# Reading a minibinder interface on a carboxymuconolactone decarboxylase-like protein

A lone tryptophan marks this binding site, set among helices and flanked by a proline-rich tail. The target is a carboxymuconolactone decarboxylase-like domain-containing protein from Pseudomonadota, and the binder is a 71-residue minibinder. All structures and effects here come from a structural model, so they are plausible predictions that nobody has measured.

Target sequence: MQANRLRPAEISPELYSAVAKVDELTYQSTLGKALIELVKVRASQINGCAFCLNMHSKAARKAGNSEQKLYLLSAWKEAPIFTSRERAALGWTDALSRIAEIGAKDEHYSPLLAEFDEKEIVDLTLLIGLINLWNRLAIGMKYTLPNPAIDPT

Starting binder: MKLLTEEQYEEIEEIAYDVAEEYGDDFGLNEKIDEKAEEFFEKYPNTTPEAVQYDALNYFFQKAYEYYKNQ

Here is the predicted structure of the unmutated complex.
């Protein structure tokens, strides 16, 4: 396993700080921390970002998501533990995180109308974009969870 | 927004080296690094933004890795 490529905060601090401000504002939204972290974990599963999964699964637990929710999140369609509001958000997360394959169809959008107001739908959409951006930075720059016991030097 | 200071990066390096020395190639290394990062975040208000935590946590892990590489 190779070391990190580049550190975005060091190399491009102005752009990095701008992204950080967007992140800060999403946590001030009425979406709530529990849902925000659940969405971040789900997007990170889809993109296969181990760094983001490690960070956000812990944050999701602290924000009030049960261990069982997190264990079942990869199968959320089949799992009854998720509320209608959570299911609407997860369906939107799945669609937008695989947008090139799935698109953003009415079947993904319509459930949001019952659970979220207009500002929350836009905030949720921005949140999904933001976590996908973090996944790209972490994966692209090889943010890893190295284990020296199994990594060759 | 305030990013990490040079003094904060130096502190992360010291902590990461100490954990890496104590835990060696133990399977619990990553979990211990996560614990120390949480303590660091609680200590410093400028680490509340998630972007700063992404940077700091990555630096923690890389410095622990560097310790083993230089053994």
């Amino acid at each position: 396993m190779q070391a990190n490529r580049l550190r975005p905060a060091e190399i491009s601090p102005e752009l990095y700080s701008a992204v950080a401000k967007v992140d800060e504002l999403t946590y001030q939204s009425t979406l709530g921390k529990a849902l925000i972290e659940l969405v971040k974990v789900r997007a990170s599963q889809i993109n296969g970002c181990a760094f983001c999964l490690n960070m956000h699964s812990k944050a999701a637990r602290k924000a009030g998501n049960s261990e069982q929710k997190l264990y079942l999140l990869s199968a959320w369609k089949e799992a009854p533990i998720f509320t209608s509001r959570e299911r609407a958000a997860l369906g939107w997360t799945d669609a937008l995180s695989r947008i090139a394959e799935i698109g953003a169809k009415d079947e993904h959008y319509s459930p949001l109308l019952a659970e979220f107001d207009e500002k929350e739908i836009v905030d949720l959409t921005l949140l999904i974009g933001l976590i996908n951006l973090w996944n790209r930075l972490a994966i692209g720059m090889k943010y890893t969870l190295p284990n020296p016991a199994i990594d060759p030097t | 927004m305030k990013l990490l200071t040079e003094e904060q990066y130096e502190e992360i390096e010291e902590i990461a080296y100490d954990v890496a020395e104590e835990y060696g190639d133990d399977f619990g290394l990553n979990e211990k690094i996560d614990e120390k990062a949480e303590e660091f975040f609680e200590k410093y208000p400028n680490t509340t933004p998630e972007a700063v935590q992404y940077d700091a946590l990555n630096y923690f892990f890389q410095k622990a890795y560097e310790y083993y590489k230089n053994q």

The binder's third helix runs across the target's W134 and F51, while its N-terminal loop lies near the target's P13 and A20. Each step makes one substitution in the best design so far and is compared with that design.

## 1. L to V at position 3

Upon changing L to V at position 3, the complex is predicted to form about as readily. In the binder's N-terminal loop, leucine rests against the target's P13, whereas the shorter valine only grazes the target's A9. The P13 contact seems to contribute little, and leucine stays.

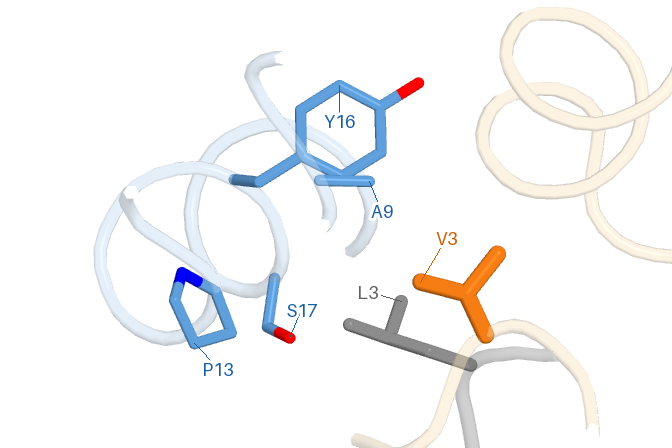
L to V at position 3 near the target's A9 and P13, with the old side chain in gray, the new one in orange and target residues in blue. In every panel, a dashed line is a polar contact in that particular model; only those that persist from model to model count as bonds in the text.

## 2. N to K at position 58

Swapping N to K at position 58 is expected to leave a weaker binder. This third-helix asparagine hydrogen-bonds to the target's N4 and lies against its F51 and Y143. With lysine the model finds no reliable binding arrangement, so there are no new contacts to read. A positive charge may be unwelcome beside those rings, and asparagine stays.

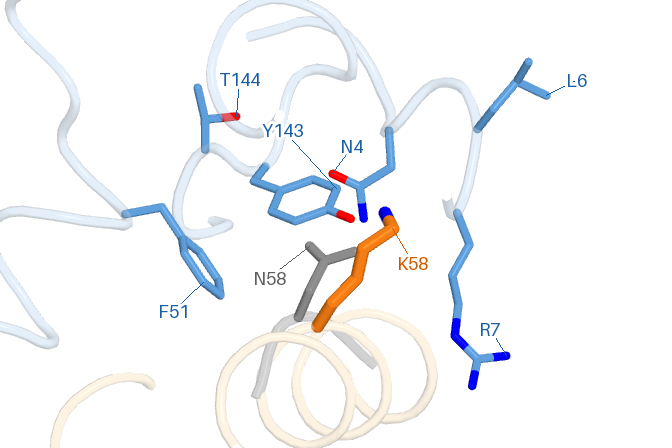
N to K at position 58, with the target's N4, R7, F51 and Y143.

## 3. D to E at position 34

For the variant with D to E at position 34, predicted affinity holds steady. Either acid reaches from the second helix to hydrogen-bond with the target's N54 and form a salt bridge with its K58. Elsewhere, contacts with the target's A149 and D23 drop away. The carboxylate probably matters more than its reach, and aspartate is retained.

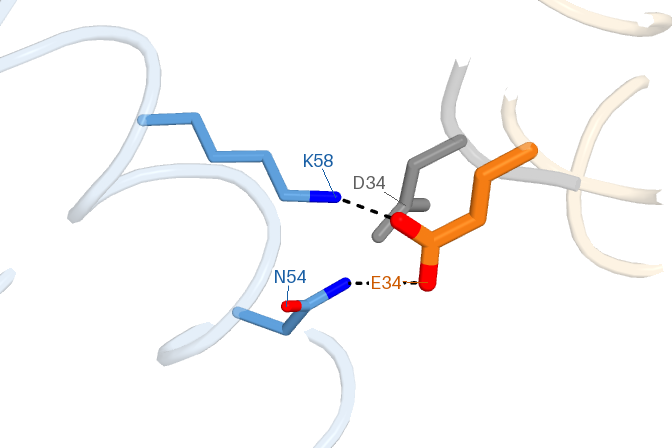
D to E at position 34, with the target's N54 and K58.

## 4. K to Y at position 2

In terms of predicted binding, K to Y at position 2 makes the binder superior to the best design so far. The loop lysine has no lasting contact with the target. Tyrosine lies along the target's S17, A20, K21 and E24 and hydrogen-bonds to E24, while the binder's M1 gives up A20.

A flat ring with a polar tip suits this surface, since it can cover alanine and the carbon stems of longer side chains while still pairing with an acid. Y2 is carried forward.

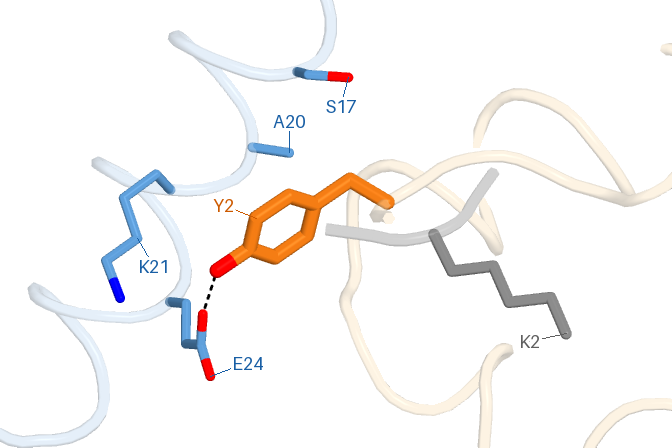
K to Y at position 2, with the target's S17, A20, K21 and E24.

## 5. Y to W at position 2

Y to W at position 2: likely a poorer binder than the best design so far. Tryptophan still covers the target's A20, K21 and E24, but loses S17 and the hydrogen bond to E24. The binder's D34 gains contact with the target's K58, without rescuing the result. Tyrosine's shape and hydroxyl appear to beat a larger ring, so it stays.

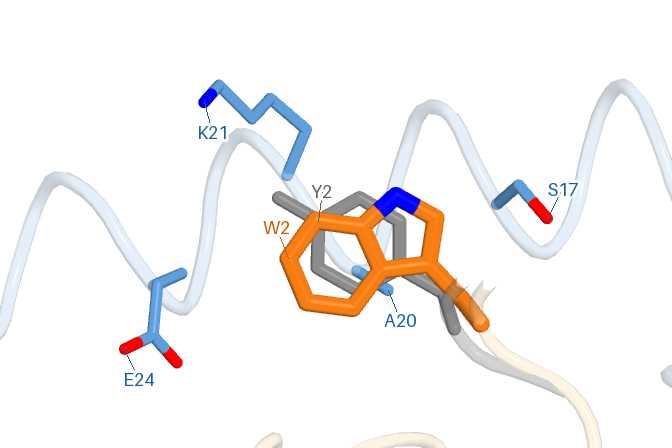
Y to W at position 2, with the target's S17, A20, K21 and E24.

## 6. Y to E at position 54

Put simply, Y to E at position 54 makes the modelled binder stick far less tightly. This third-helix tyrosine nestles among the target's F51, C52, M55, H56 and W134, hydrogen-bonding to H56. Glutamate keeps F51, M55 and W134 and reaches the target's Y143, but loses C52 and H56. Elsewhere, the binder's Y65 gains the target's A3 and its E50 loses D23.

The likely cost is stripping water from a charge in a greasy pocket, with no salt bridge in return. The substitution is discarded.

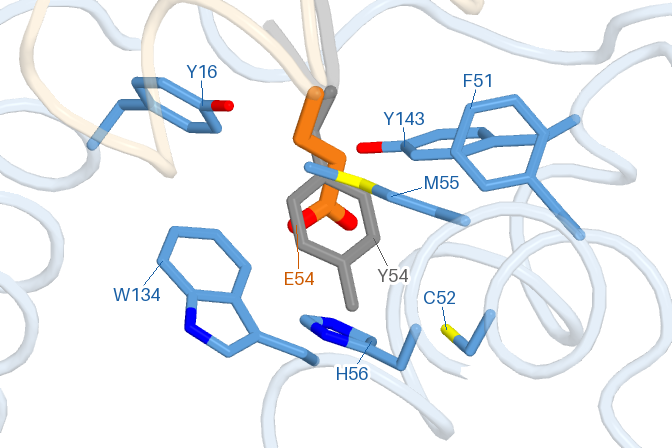
Y to E at position 54, with the target's F51, M55, H56 and W134.

## 7. K to R at position 69

Upon changing K to R at position 69, the complex is expected to form just as readily. Neither side chain, at the end of the third helix, holds a steady contact with the target in this comparison. The charge is also unchanged, and lysine remains.

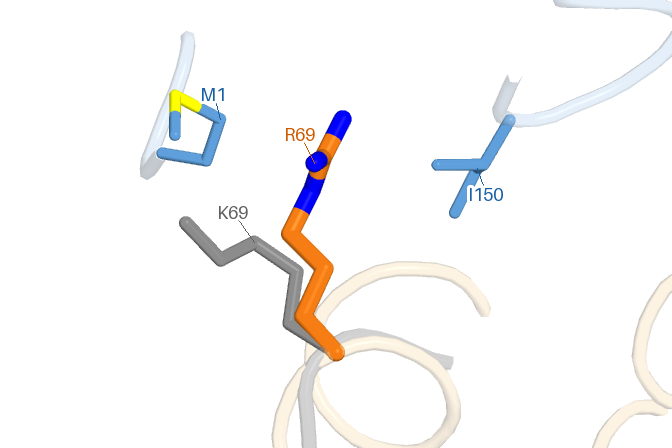
K to R at position 69, with the target's M1 and I150.

## 8. Y to K at position 59

Swapping Y to K at position 59 should leave an equally good binder, by prediction. The third-helix tyrosine leans on the target's R7, and lysine instead puts a like charge near it. The binder's D34 also gains contact with the target's K58. The contacts do not explain why the apparent repulsion is tolerated, and tyrosine stays.

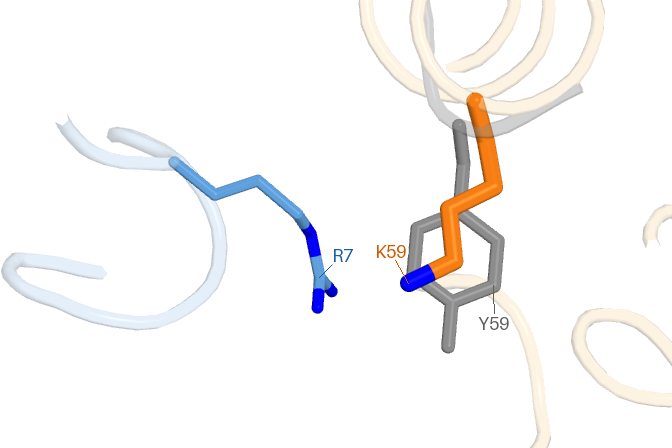
Y to K at position 59, beside the target's R7.

## 9. L to I at position 29

For the variant with L to I at position 29, computed affinity is about unchanged. Leucine, in the second helix, sits against P148 in the target's tail, while isoleucine only brushes N147 and P148. Rearranging the same aliphatic bulk seems to make little difference, so leucine is kept.

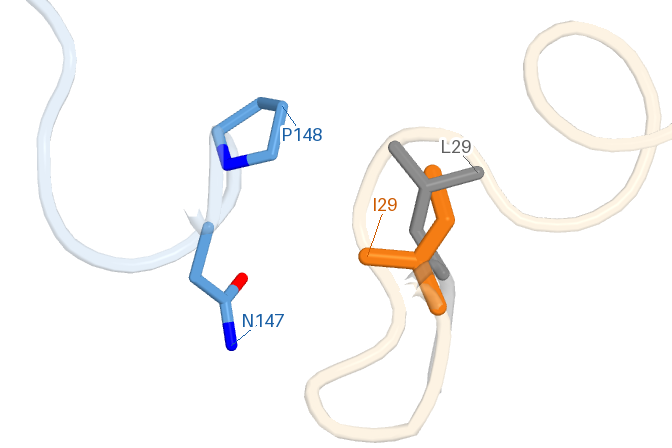
L to I at position 29, with the target's N147 and P148.

## 10. Y to F at position 54

In terms of predicted binding, Y to F at position 54 puts the binder ahead of the best design so far. Phenylalanine gives up the target's C52 and H56, hydrogen bond included. It keeps the target's F51, M55 and W134 and adds A138 and Y143.

Without the hydroxyl, the ring apparently settles into the more hydrophobic part of the pocket. Glutamate also loses H56, so its large penalty is unlikely to come from that lost bond alone. F54 is carried forward.

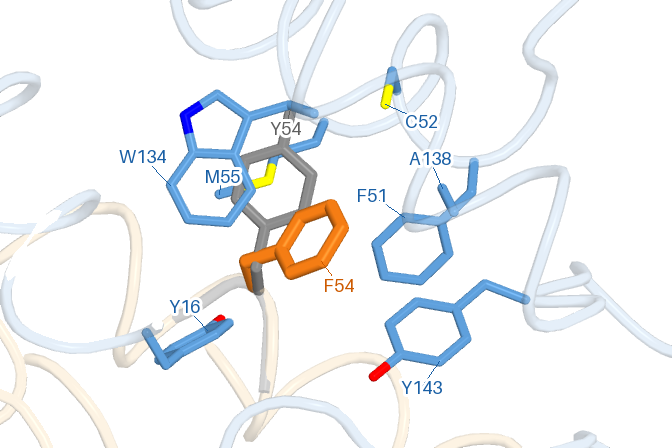
Y to F at position 54, with the target's F51, M55, W134, A138 and Y143.

## 11. F to M at position 54

F to M at position 54: likely a weaker binder than the best design so far. Methionine still meets the target's F51, M55, W134 and Y143, but misses A138. Being hydrophobic seems insufficient here. A rigid ring probably fills this aromatic pocket better than a flexible chain, and phenylalanine stays.

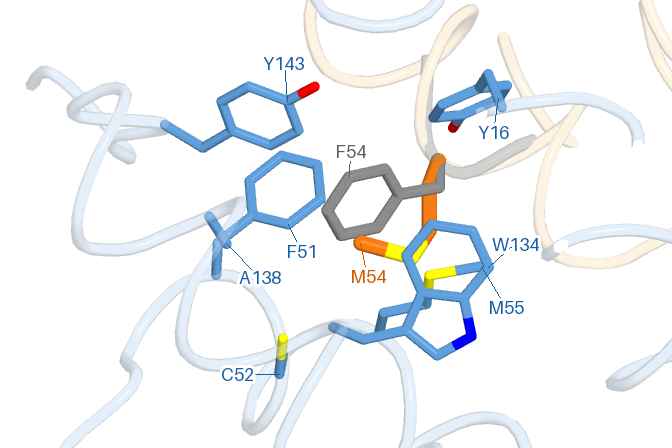
F to M at position 54, with the target's F51, W134, A138 and Y143.

## 12. L to F at position 29

Put simply, L to F at position 29 is predicted to make the binder stick more tightly. Phenylalanine extends leucine's contact with the target's P148 to include N147, although the binder's D25 loses the target's A149.

Aromatic rings stack well against proline, which could explain why phenylalanine helps where isoleucine does not. F29 is carried forward.

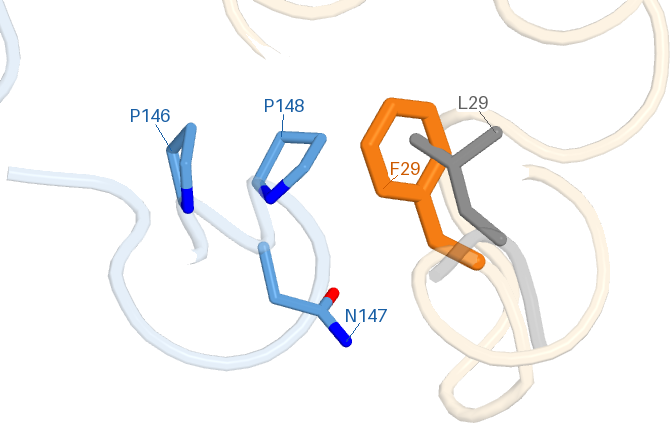
L to F at position 29, with the target's P146, N147 and P148.

## 13. A to V at position 51

Upon changing A to V at position 51, the complex is predicted to form less readily. This third-helix alanine tucks against the target's Y16, A20 and W134, with a backbone hydrogen bond to Y16. Valine keeps that bond but trades the snug fit against Y16 for contact with the target's D23. Its branch may crowd a tight spot, and it also favors helices less than alanine does. Alanine stays.

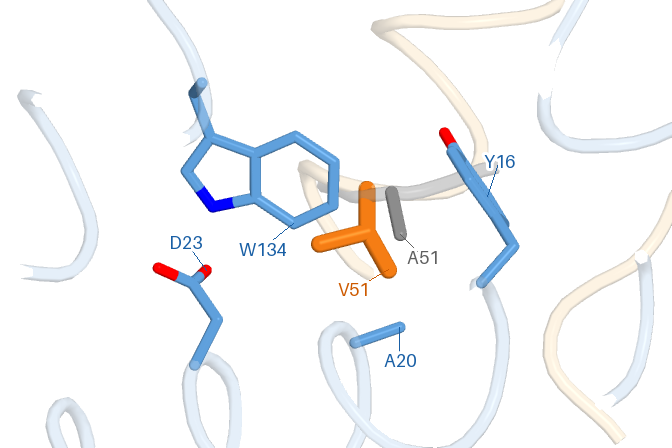
A to V at position 51, with the target's Y16, A20, D23 and W134.

## 14. F to Y at position 27

Swapping F to Y at position 27 is expected to leave binding much as it is. Both loop residues hydrogen-bond through their backbone to the target's N147 and touch its I150, and tyrosine also reaches A149. The shared ring and backbone seem to do the work, so phenylalanine remains.

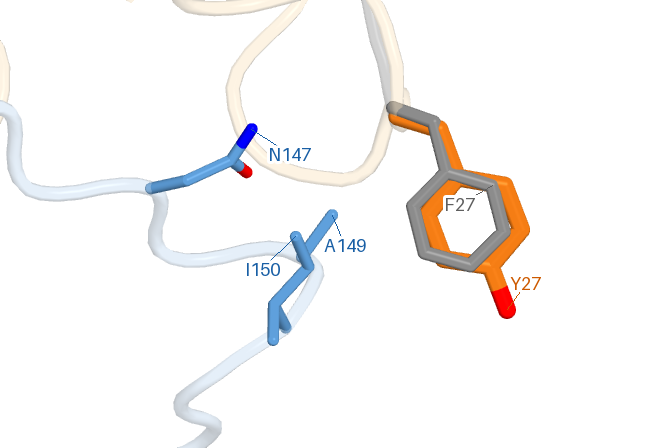
F to Y at position 27, with the target's N147, A149 and I150.

## 15. E to D at position 31

For the variant with E to D at position 31, modelled affinity holds steady. The second-helix glutamate has no persistent partner, and aspartate makes only glancing contact with the target's K58. This position appears peripheral, and glutamate stays.

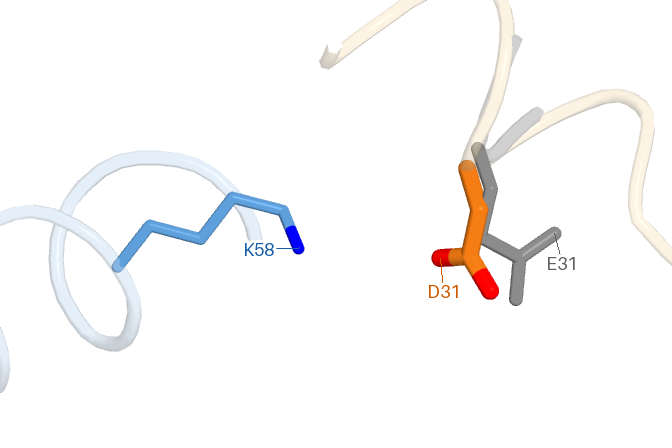
E to D at position 31, near the target's K58.

## 16. N to Q at position 58

In terms of predicted binding, N to Q at position 58 leaves the binder on par with the best design so far. Glutamine preserves the hydrogen bond to the target's N4 and the contacts with its F51 and Y143, and also rests against N4. Some extra length is tolerated, suggesting that lysine's trouble is its charge or its missing amide. Asparagine is retained.

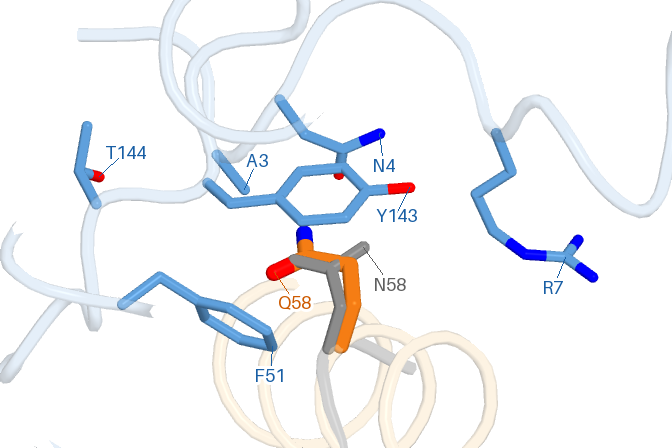
N to Q at position 58, with the target's N4, F51 and Y143.

## 17. A to L at position 51

A to L at position 51: likely a poorer binder than the best design so far. Leucine keeps alanine's backbone bond and its contacts with the target's Y16, A20 and W134. However, the binder's F54 loses W134, while its D55 gains Y16. Leucine is a good helix former, so bulk disturbing the neighboring pocket is the likelier explanation. It is not kept.

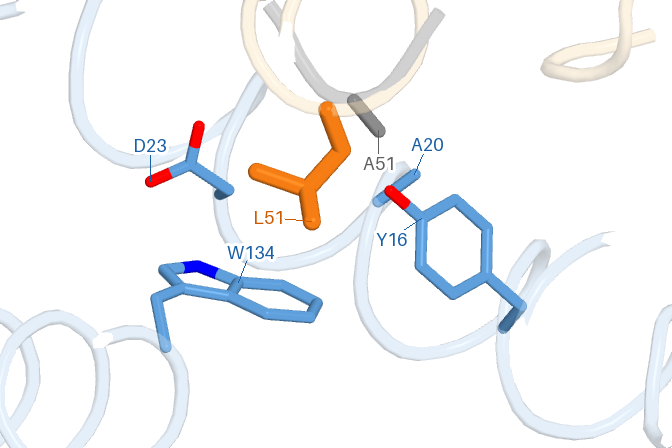
A to L at position 51, with the target's Y16, A20 and W134.

## 18. A to I at position 51

Put simply, A to I at position 51 makes the modelled binder stick less tightly. Isoleucine has the same backbone bond to the target's Y16 and touches the same Y16, A20 and W134, so contacts alone do not explain the decline. Together with valine and leucine, it suggests there is little room beyond a methyl group. Alanine stays.

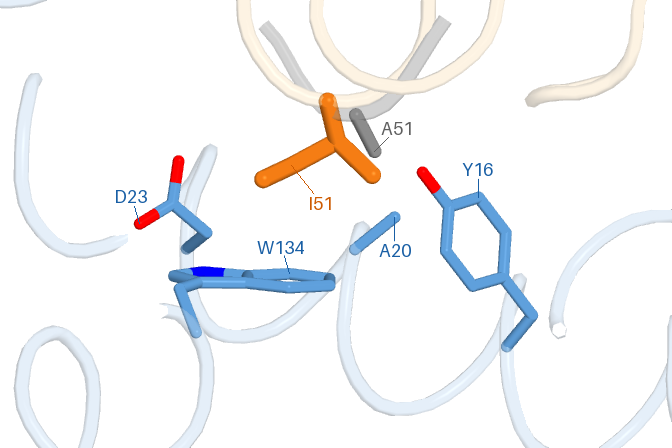
A to I at position 51, with the target's Y16, A20 and W134.

## 19. E to N at position 50

Upon changing E to N at position 50, the complex is predicted to form about as readily. This third-helix glutamate forms a salt bridge with the target's K40 but also sits near its acidic D23 and E37. Asparagine sheds both the attraction and the repulsion, along with contact to the target's H56. It keeps the hydrogen bond to the target's Y27 and the contact with M55. The charge effects may roughly cancel, and glutamate remains.

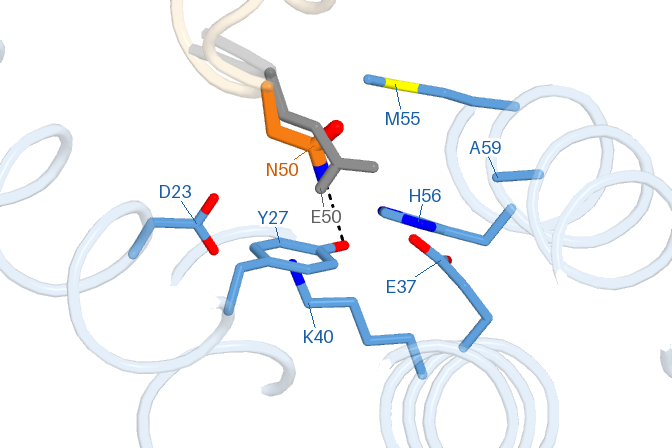
E to N at position 50, with the target's D23, Y27, E37 and K40.

## The final design

The best design overall combines K to Y at position 2, L to F at position 29 and Y to F at position 54. It is predicted to bind far better than the starting binder, with a confidently modelled interface.

Final binder: MYLLTEEQYEEIEEIAYDVAEEYGDDFGFNEKIDEKAEEFFEKYPNTTPEAVQFDALNYFFQKAYEYYKNQ

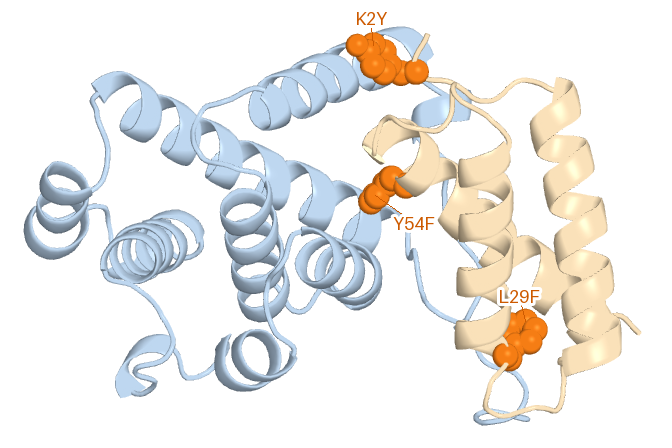
The whole final complex, with the target in pale blue, the binder in pale orange and side chains that differ from the start as orange spheres.

## What this target wants

At the center, the predictions favor phenylalanine at binder position 54, in the pocket lined by the target's F51, M55, W134, A138 and Y143. Next to it, they favor tiny alanine at binder position 51 and a neutral amide at binder position 58, bonded to the target's N4.

At the edges, they favor aromatic rings: tyrosine at binder position 2, paired with the target's E24, and phenylalanine at binder position 29, against the target's N147 and P148. Either acid serves at binder position 34, facing the target's K58. Binder positions 3, 27, 31, 50, 59 and 69 tolerate the substitutions tried.

Above all, the predictions argue against an acid at binder position 54. They also disfavor methionine there, lysine at 58, tryptophan at 2 and larger aliphatic side chains at 51.